# Tuning a minibinder against a Gordonia arylsulfotransferase family protein

An arginine stands out at this site, its long, charged side chain carried on a loop next to a largely hydrophobic patch of strands. The target is an arylsulfotransferase family protein from Gordonia sp. ABSL49_1, possibly a single domain of it, and the binder has 81 residues. All structures and binding effects here are computed, not measured.

Target sequence: MNSIVLDPSGNLLFSFRNLSAIYNVDIRSGKVNWRLGGKHSDLKLGAGVATHGQHDAEYAGPNTIRVFDNNITGTQQLGTSSIKWIRLDLQRRTAHLVRAQRHPAGLSAAATGNAQGLSNGNTFGSRGTAPHISEFSPSGQLVYDATLPIGTYRAYLDTWP

Starting binder: EVYRVFSFDEDGRLRLDVDDEFDDESSIDRLTIGDDEIIESFTLKIDDGDTFRIVILFRVLRDDDTGRIILKPIRILVRVL

Here is the predicted structure of the unmutated complex.
Amino acid sequence: MNSIVLDPSGNLLFSFRNLSAIYNVDIRSGKVNWRLGGKHSDLKLGAGVATHGQHDAEYAGPNTIRVFDNNITGTQQLGTSSIKWIRLDLQRRTAHLVRAQRHPAGLSAAATGNAQGLSNGNTFGSRGTAPHISEFSPSGQLVYDATLPIGTYRAYLDTWP
Amino acid sequence: EVYRVFSFDEDGRLRLDVDDEFDDESSIDRLTIGDDEIIESFTLKIDDGDTFRIVILFRVLRDDDTGRIILKPIRILVRVL
């Protein structure tokens, strides 16, 4: 488990890196409402939805999850890491990829990383063990990129007083 | 064996409190509970994964318009069993 957030209804959303799965759990009873991805997925996955070793799953809208997909299984890097926006249809029990962003340098992160939605529509965050902090436009254009001497877990853009 | 403590920041994000840990269930009794607060807990078993003990501290609020009770989570404690 590498992240916990509230969903729009006040229930819990968990990211389980080792299962490559995201769980929604009733905050009062502990009942699992649904499982996205992994061996026990309750949702049918559209093309590109499956994540592997993901971090920082959170809601980016009432039915949309944003997540940093490391694209790794155990120690095996499967390819380029990306930030994914996944739209859920809980009535039809399906999930579809709305948007994916890869770093233009083809970066892959074995662990860590995050994606923060900014008020201007840009996405800001750490590329994890790939030692970059980056910002992307809504169209996926890289508008800021800093190379660091070491990897980071997460990065957040805050307002200064 | 320890509980990891998550609290909400000023922006409503849930964050890990790295300096705040509880060793066991008897340590939970040291939580300061206000008159308007309750604790609820459950066991979460993840298929082919870990089993967690989840403890949630709620603030009890009353909706003045409807008289309904609202439970607002303010801290979440997580322990691997």

Each mutant is made from the parent sequence, the best design so far, and compared with it. Replacements are always in the binder, and the residues they contact are the target's.

## 1. Glu40 to Val, Asp48 to Gly

Q: Glu40, on strand 3, forms a salt bridge with target Arg28. Asp48, in a loop, pairs with Lys39 and hydrogen-bonds to His40. What happens when they become Val and Gly?

A: Binding is predicted to weaken greatly, so the parent stays. Val40 still rests against Arg28, Gly48 only grazes Leu19, and binder Phe52 picks up Met1. Losing two salt bridges is the likely cost, though their shares cannot be separated.

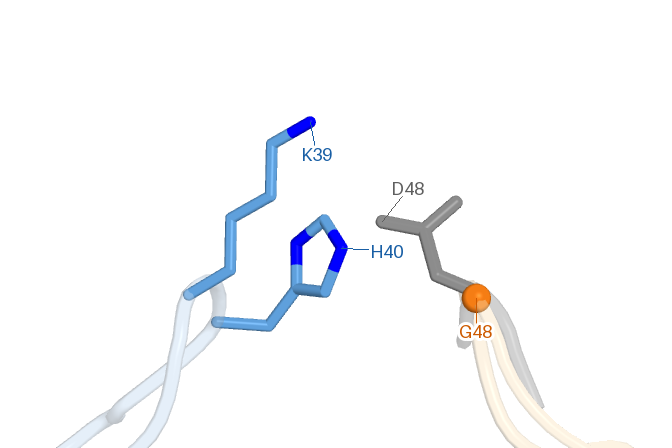
Asp48 to Gly near target Lys39 and His40, with the old side chain gray, the new one orange and target residues blue. Only one of the repeated predictions is pictured each time, with dashes for its possible hydrogen bonds; the text follows the consensus of the predictions, so the two can differ.

## 2. Ile54 to Lys

Q: Ile54, on strand 4, only brushes target Phe14. How does lysine fare here?

A: The mutant ranks far worse and is dropped. No reliable bound structure emerges. Possibly the charge is buried in hydrophobic surroundings or disturbs the binder's own fold.

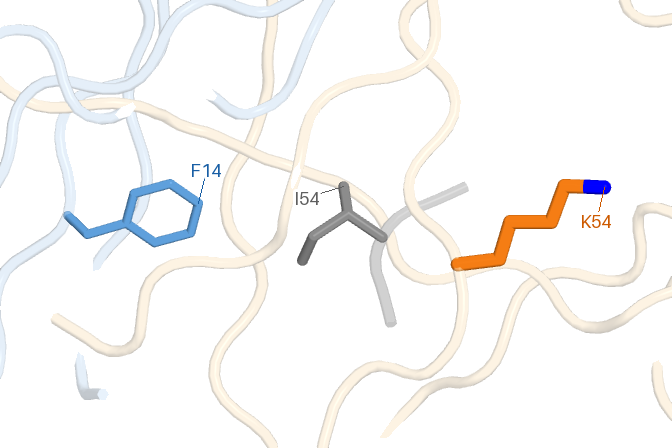
Ile54 to Lys, overlaid on the parent's pose beside target Phe14.

## 3. Leu71 to Tyr

Q: Leu71, on strand 5, lies against target Arg28. What does tyrosine do there?

A: Predicted affinity is essentially unchanged, and leucine stays. Tyr71 also lies against Arg28, while binder Phe52 gains Met1. Either side chain seems able to cover the arginine.

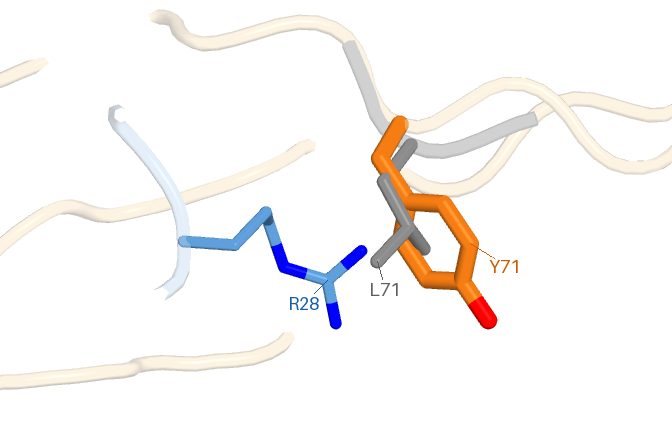
Leu71 to Tyr beside target Arg28.

## 4. Phe6 to Tyr, Ile33 to Leu

Q: Phe6, on strand 1, touches target Ile4, while Ile33, in a loop, has no lasting contact. What follows from Tyr6 and Leu33?

A: The pair is expected to enhance affinity and becomes the parent sequence. Tyr6 keeps Ile4 and reaches Met1, whereas Leu33 makes no stable contact. Binder Arg15 gains Tyr156, and Asp47 gains Leu19 and a backbone hydrogen bond to Tyr23, although Asp48 lets go of Lys39 and His40. A small adjustment across the interface may be responsible, and neither replacement can be credited alone.

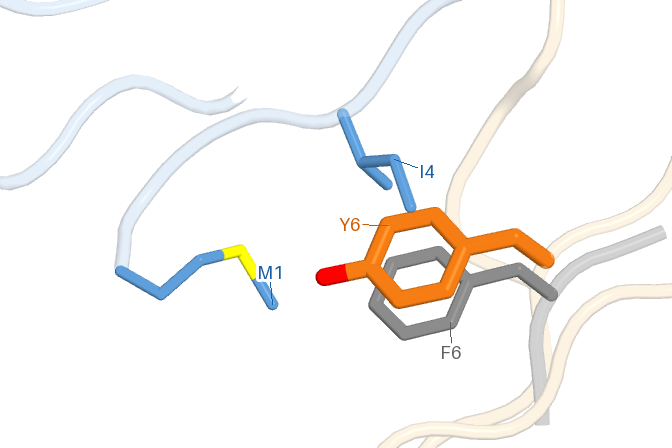
Phe6 to Tyr with target Met1 and Ile4.

## 5. Leu14 to Ala

Q: Leu14, on strand 2, sits against target Ile4 and Val5. What is the effect of trimming it to alanine?

A: The calculation favors it, and Ala14 is carried forward. It still touches Ile4, and their backbones now share a hydrogen bond. A second backbone bond joins binder Gly12 to target Leu6. Binder Phe8 and Ile76 both gain Leu12, while Tyr6 loses Met1 and Ile54 loses Phe14. The smaller side chain probably lets strand 2 come close enough to pair with the target's strand.

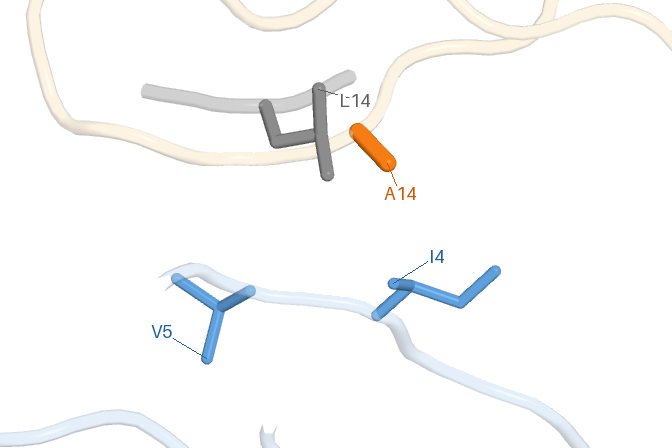
Leu14 to Ala alongside target Ile4 and Val5.

## 6. Arg13 to Lys

Q: Arg13, on strand 2, bridges to target Glu58 and leans on Tyr156, close to the like charge of Arg66. How does lysine compare?

A: The two rank about equally, so arginine remains. Lys13 forms salt bridges with target Asp56 and Glu58 but gives up Tyr156. These changes may cancel, with either positive residue suiting the acidic patch.

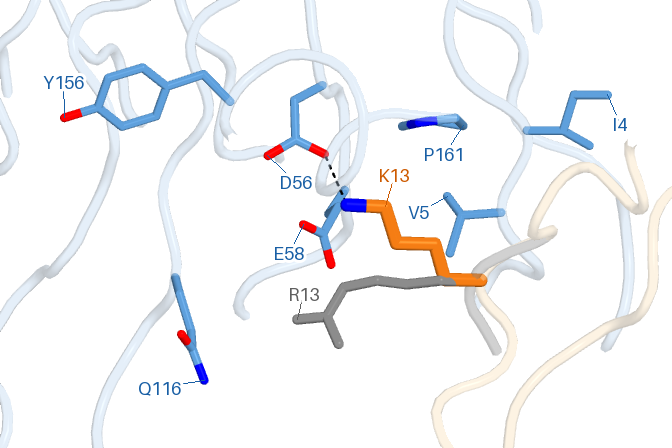
Arg13 to Lys among target residues including Asp56, Glu58 and Tyr156.

## 7. Phe42 to Trp

Q: Phe42, on strand 3, nestles against target Val25, Ile27, Ser29 and Gly30. What does a larger ring do?

A: The mutant scores level with the parent and is not adopted. Trp42 keeps those contacts, adds Leu12 and hydrogen-bonds to the Ile27 backbone, while binder Asp47 loses its bond to Tyr23. There appears to be room for tryptophan, but no net reward.

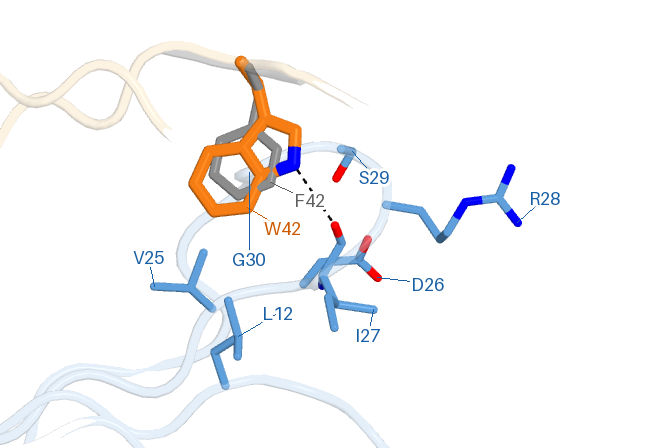
Phe42 to Trp with target Leu12 and the stretch from Val25 to Gly30.

## 8. Asp47 to Tyr, Phe52 to Asn

Q: Asp47, in a loop, bridges to target Arg35, hydrogen-bonds to Tyr23 and touches His40. Phe52, on strand 4, meets Met1 and Phe16. What comes of Tyr47 and Asn52?

A: The calculation strongly disfavors the pair, which is discarded. The binder cannot be placed with confidence. Removing the charge that faces Arg35, the ring that faces Phe16, or both could account for this.

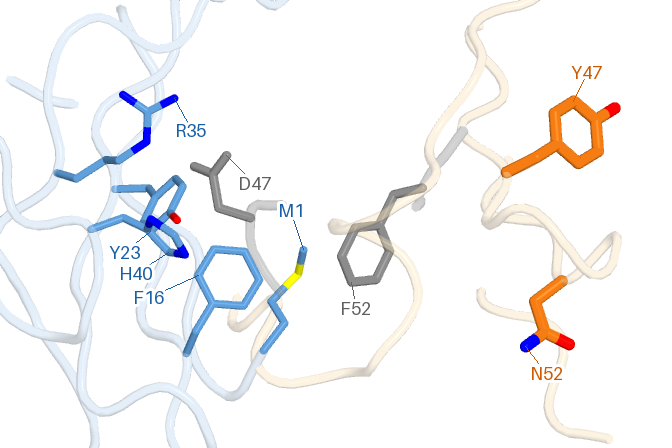
Asp47 to Tyr and Phe52 to Asn, overlaid on the parent's pose with target Met1, Phe16, Tyr23, Arg35 and His40.

## 9. Leu44 to Asp

Q: Leu44, on strand 3, contacts target Phe14 and Val25. How does aspartate do in its place?

A: It is expected to reduce affinity sharply, and leucine stays. Asp44 merely skims Gly30, Lys31 and Val32. Binder Glu40 and Phe58 stop packing against Arg28, and Met1 trades Phe52 for Tyr6. A carboxylate is probably a poor match for this greasy patch, and the disturbance seems to spread.

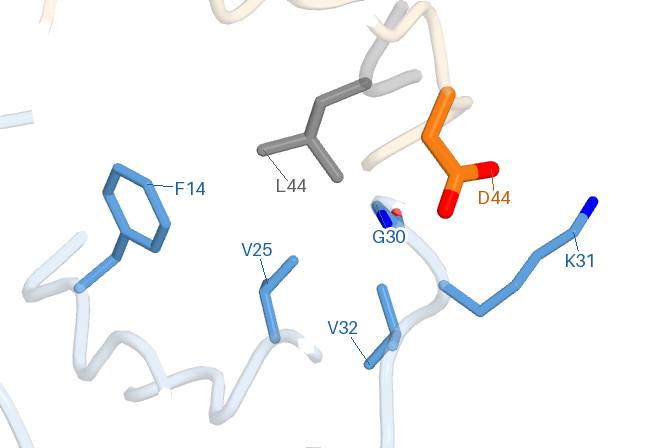
Leu44 to Asp with target Phe14, Val25, Gly30, Lys31 and Val32.

## 10. Ile38 to Thr, Phe52 to Tyr

Q: Ile38, on strand 3, makes no persistent contact, and Phe52 touches target Met1 and Phe16. What if they become Thr and Tyr?

A: Predicted binding holds steady, and the parent is kept. Thr38 has no regular partner either, and Tyr52 preserves both contacts, though binder Asp47 loses its bond to Tyr23. The ring seems to do the same job with a hydroxyl attached.

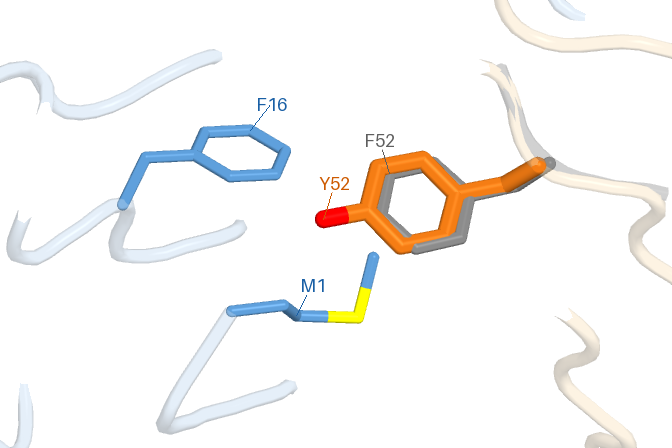
Phe52 to Tyr against target Met1 and Phe16.

## 11. Phe8 to Trp, Phe58 to Leu

Q: Phe8, on strand 1, covers target Leu6 and Leu12. Phe58, on strand 4, covers Ile27 and Arg28. How do Trp8 and Leu58 perform?

A: The mutant scores far below the parent and is set aside. Trp8 spreads onto Ile4 and Val5 as well, but Leu58 hardly reaches Ile27. Binder Phe42 loses Ile27, Phe52 loses Met1, and Ile76 loses Leu12. Crowding at position 8, thinner packing at 58, or both may be responsible.

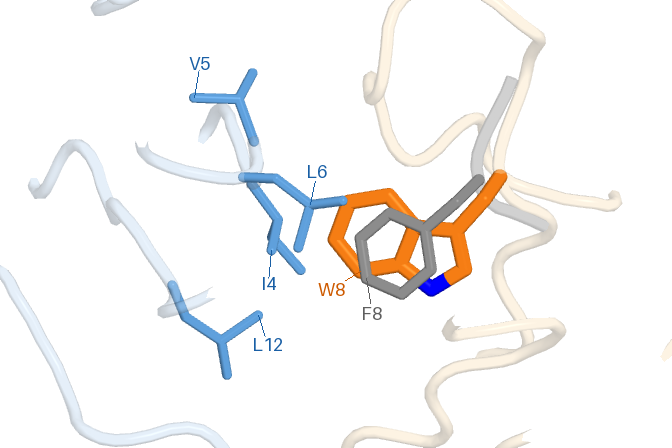
Phe8 to Trp with target Ile4, Val5, Leu6 and Leu12.

## 12. Phe42 to Trp, Val78 to Met

Q: Phe42 faces the target's Val25 to Gly30 stretch, and Val78, on strand 5, touches Met1. What do Trp42 and Met78 do together?

A: The calculation has no clear preference, so neither is retained. Trp42 again adds Leu12 and the Ile27 backbone bond. Met78 extends to Phe14, while binder Phe52 loses Met1. Since Trp42 alone is neutral, methionine appears simply tolerated.

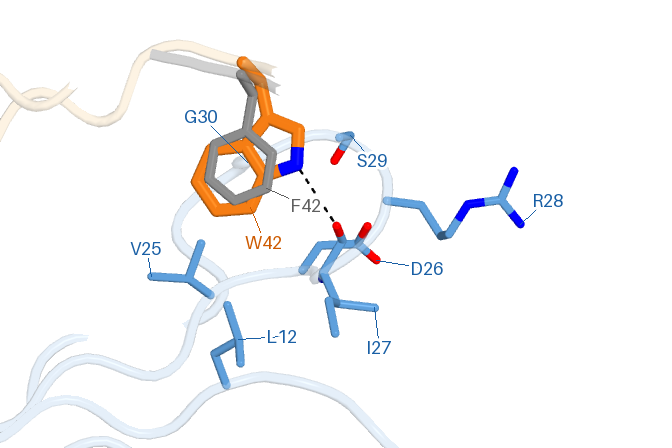
Phe42 to Trp, from the double mutant, with target Leu12 and Val25 through Gly30.

## 13. Phe8 to Trp, Ile76 to Tyr

Q: Phe8 touches target Leu6 and Leu12, and Ile76, on strand 5, touches Ile4 and Leu12. What results from Trp8 and Tyr76?

A: Much weaker binding is predicted, and the parent stands. The binder shifts, taking Trp8 to Ala111, Thr112 and Thr129, while Tyr76 keeps only Ile4. Binder Val2, Tyr3 and Arg4 find Trp160, Leu157 and Asp158, but the Tyr6–Ile4, Gly12–Leu6 and Arg13–Glu58 links break. The larger rings may overfill the space around Leu12. Trp8 is a suspect, though it is never tested alone.

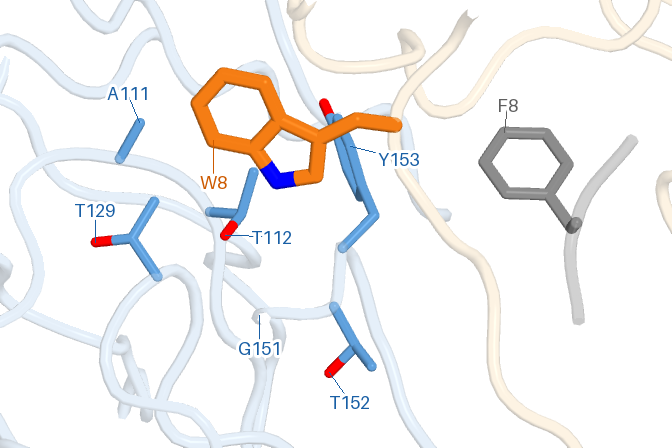
Phe8 to Trp, with the parent binder overlaid on the new pose, near target residues including Ala111, Thr112 and Thr129.

## 14. Leu61 to Ile

Q: Leu61, on strand 4, has no consistent target contact. Does isoleucine change anything?

A: The mutant ranks about the same, and leucine remains. Ile61 also lacks a partner, as might be expected for a conservative replacement outside the interface.

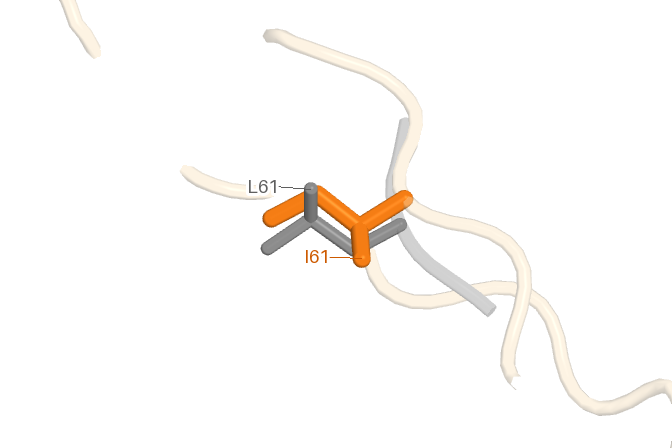
Leu61 to Ile, with no target residue near enough to draw.

## 15. Gly12 to Val, Phe42 to Met

Q: Gly12, on strand 2, shares a backbone hydrogen bond with target Leu6. Phe42 lies on Val25, Ile27, Ser29 and Gly30. What about Val12 with Met42?

A: Affinity is expected to fall steeply, so both are rejected. No dependable pose is found. Valine may obstruct strand pairing or strain a backbone suited to glycine, and methionine lacks a ring's broad face. Either could be the cause.

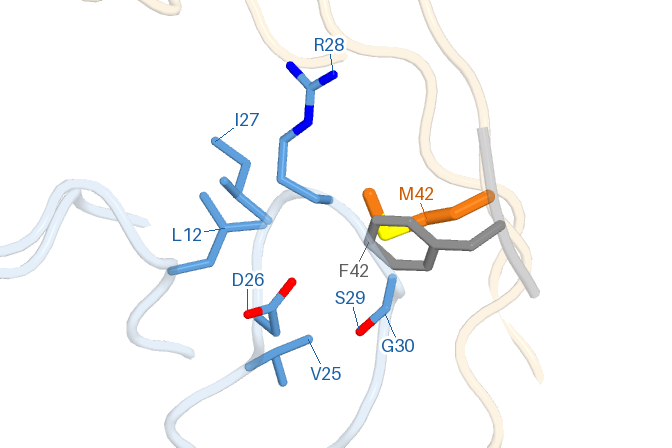
Phe42 to Met with target Leu12 and Val25 through Gly30.

## 16. Phe42 to Trp, Phe52 to Tyr

Q: Phe42 rests on the target's Val25 to Gly30 stretch, and Phe52 on Met1 and Phe16. How do Trp42 and Tyr52 combine?

A: They score on a par with the parent, which is kept. Trp42 makes its extra contacts with Leu12 and the Ile27 backbone, and Tyr52 holds both partners. Binder Arg13 moves away from Arg66, while Asp47 loses its bond to Tyr23. Both positions seem to accept either aromatic tried.

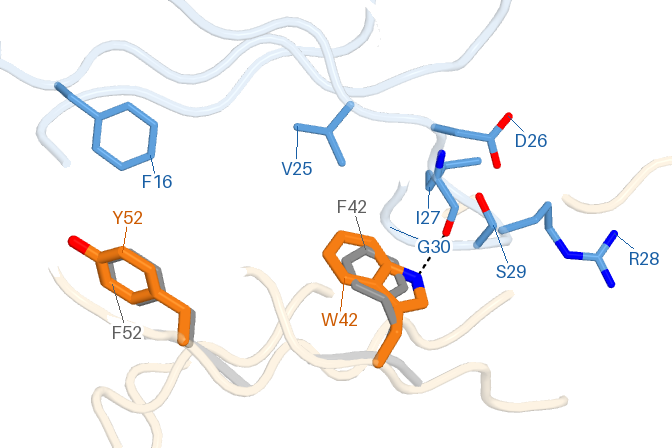
Phe42 to Trp and Phe52 to Tyr with target Phe16 and Val25 through Gly30.

## 17. Val18 to Pro

Q: Val18 sits in a loop with no sustained target contact. What does proline do?

A: Predicted binding barely moves, and valine stays. Pro18 has no lasting contact either, and the loop apparently accommodates its restricted backbone.

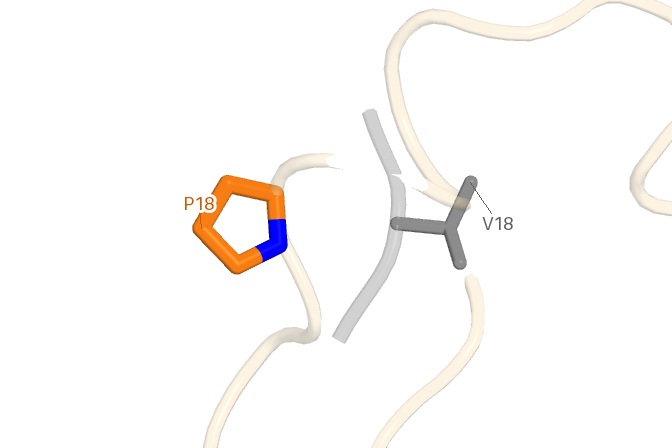
Val18 to Pro, with no target residue close enough to show.

## The resulting design

The best design is mutant 5, carrying Phe6 to Tyr, Ile33 to Leu and Leu14 to Ala. It ranks far better than the start, and its interface is predicted with confidence.

Final binder: EVYRVYSFDEDGRARLDVDDEFDDESSIDRLTLGDDEIIESFTLKIDDGDTFRIVILFRVLRDDDTGRIILKPIRILVRVL

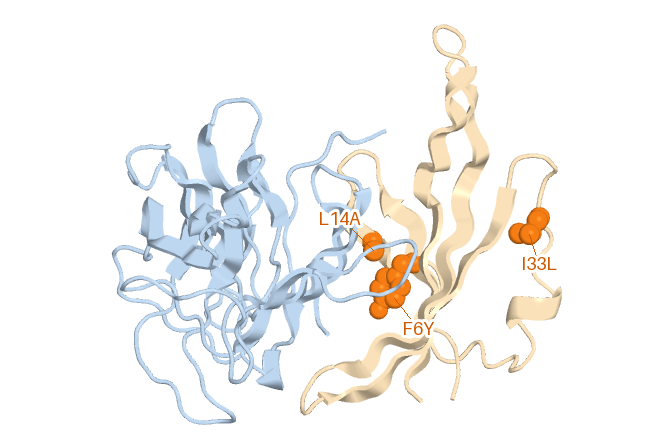
The final complex, with the target pale blue, the binder pale orange and side chains that differ from the start as orange spheres.

## What this target wants

The predictions favor close backbone pairing with target Ile4 and Leu6, made by small residues: alanine at binder position 14 and glycine at 12. Tyr6, Phe8 and Ile76 pack around this strand and target Leu12.

They also favor hydrophobic cover from Leu44 and Ile46 over target Phe14, Phe16 and Val25, with Phe or Tyr at 52. Around target Ile27 and Arg28, the model likes Phe or Trp at 42, Phe at 58, and Leu or Tyr at 71. Complementary charges complete the interface: Arg or Lys at 13 faces target Glu58, while Glu40, Asp47 and Asp48 face Arg28, Arg35 and Lys39.

The clearest things to avoid are Asp at 44 and Lys at 54. Evidence from double mutants also warns against removing the acidic residues, enlarging positions 8, 12 or 76, and giving up the rings at 42, 52 or 58. Extra contacts alone do not guarantee stronger predicted binding.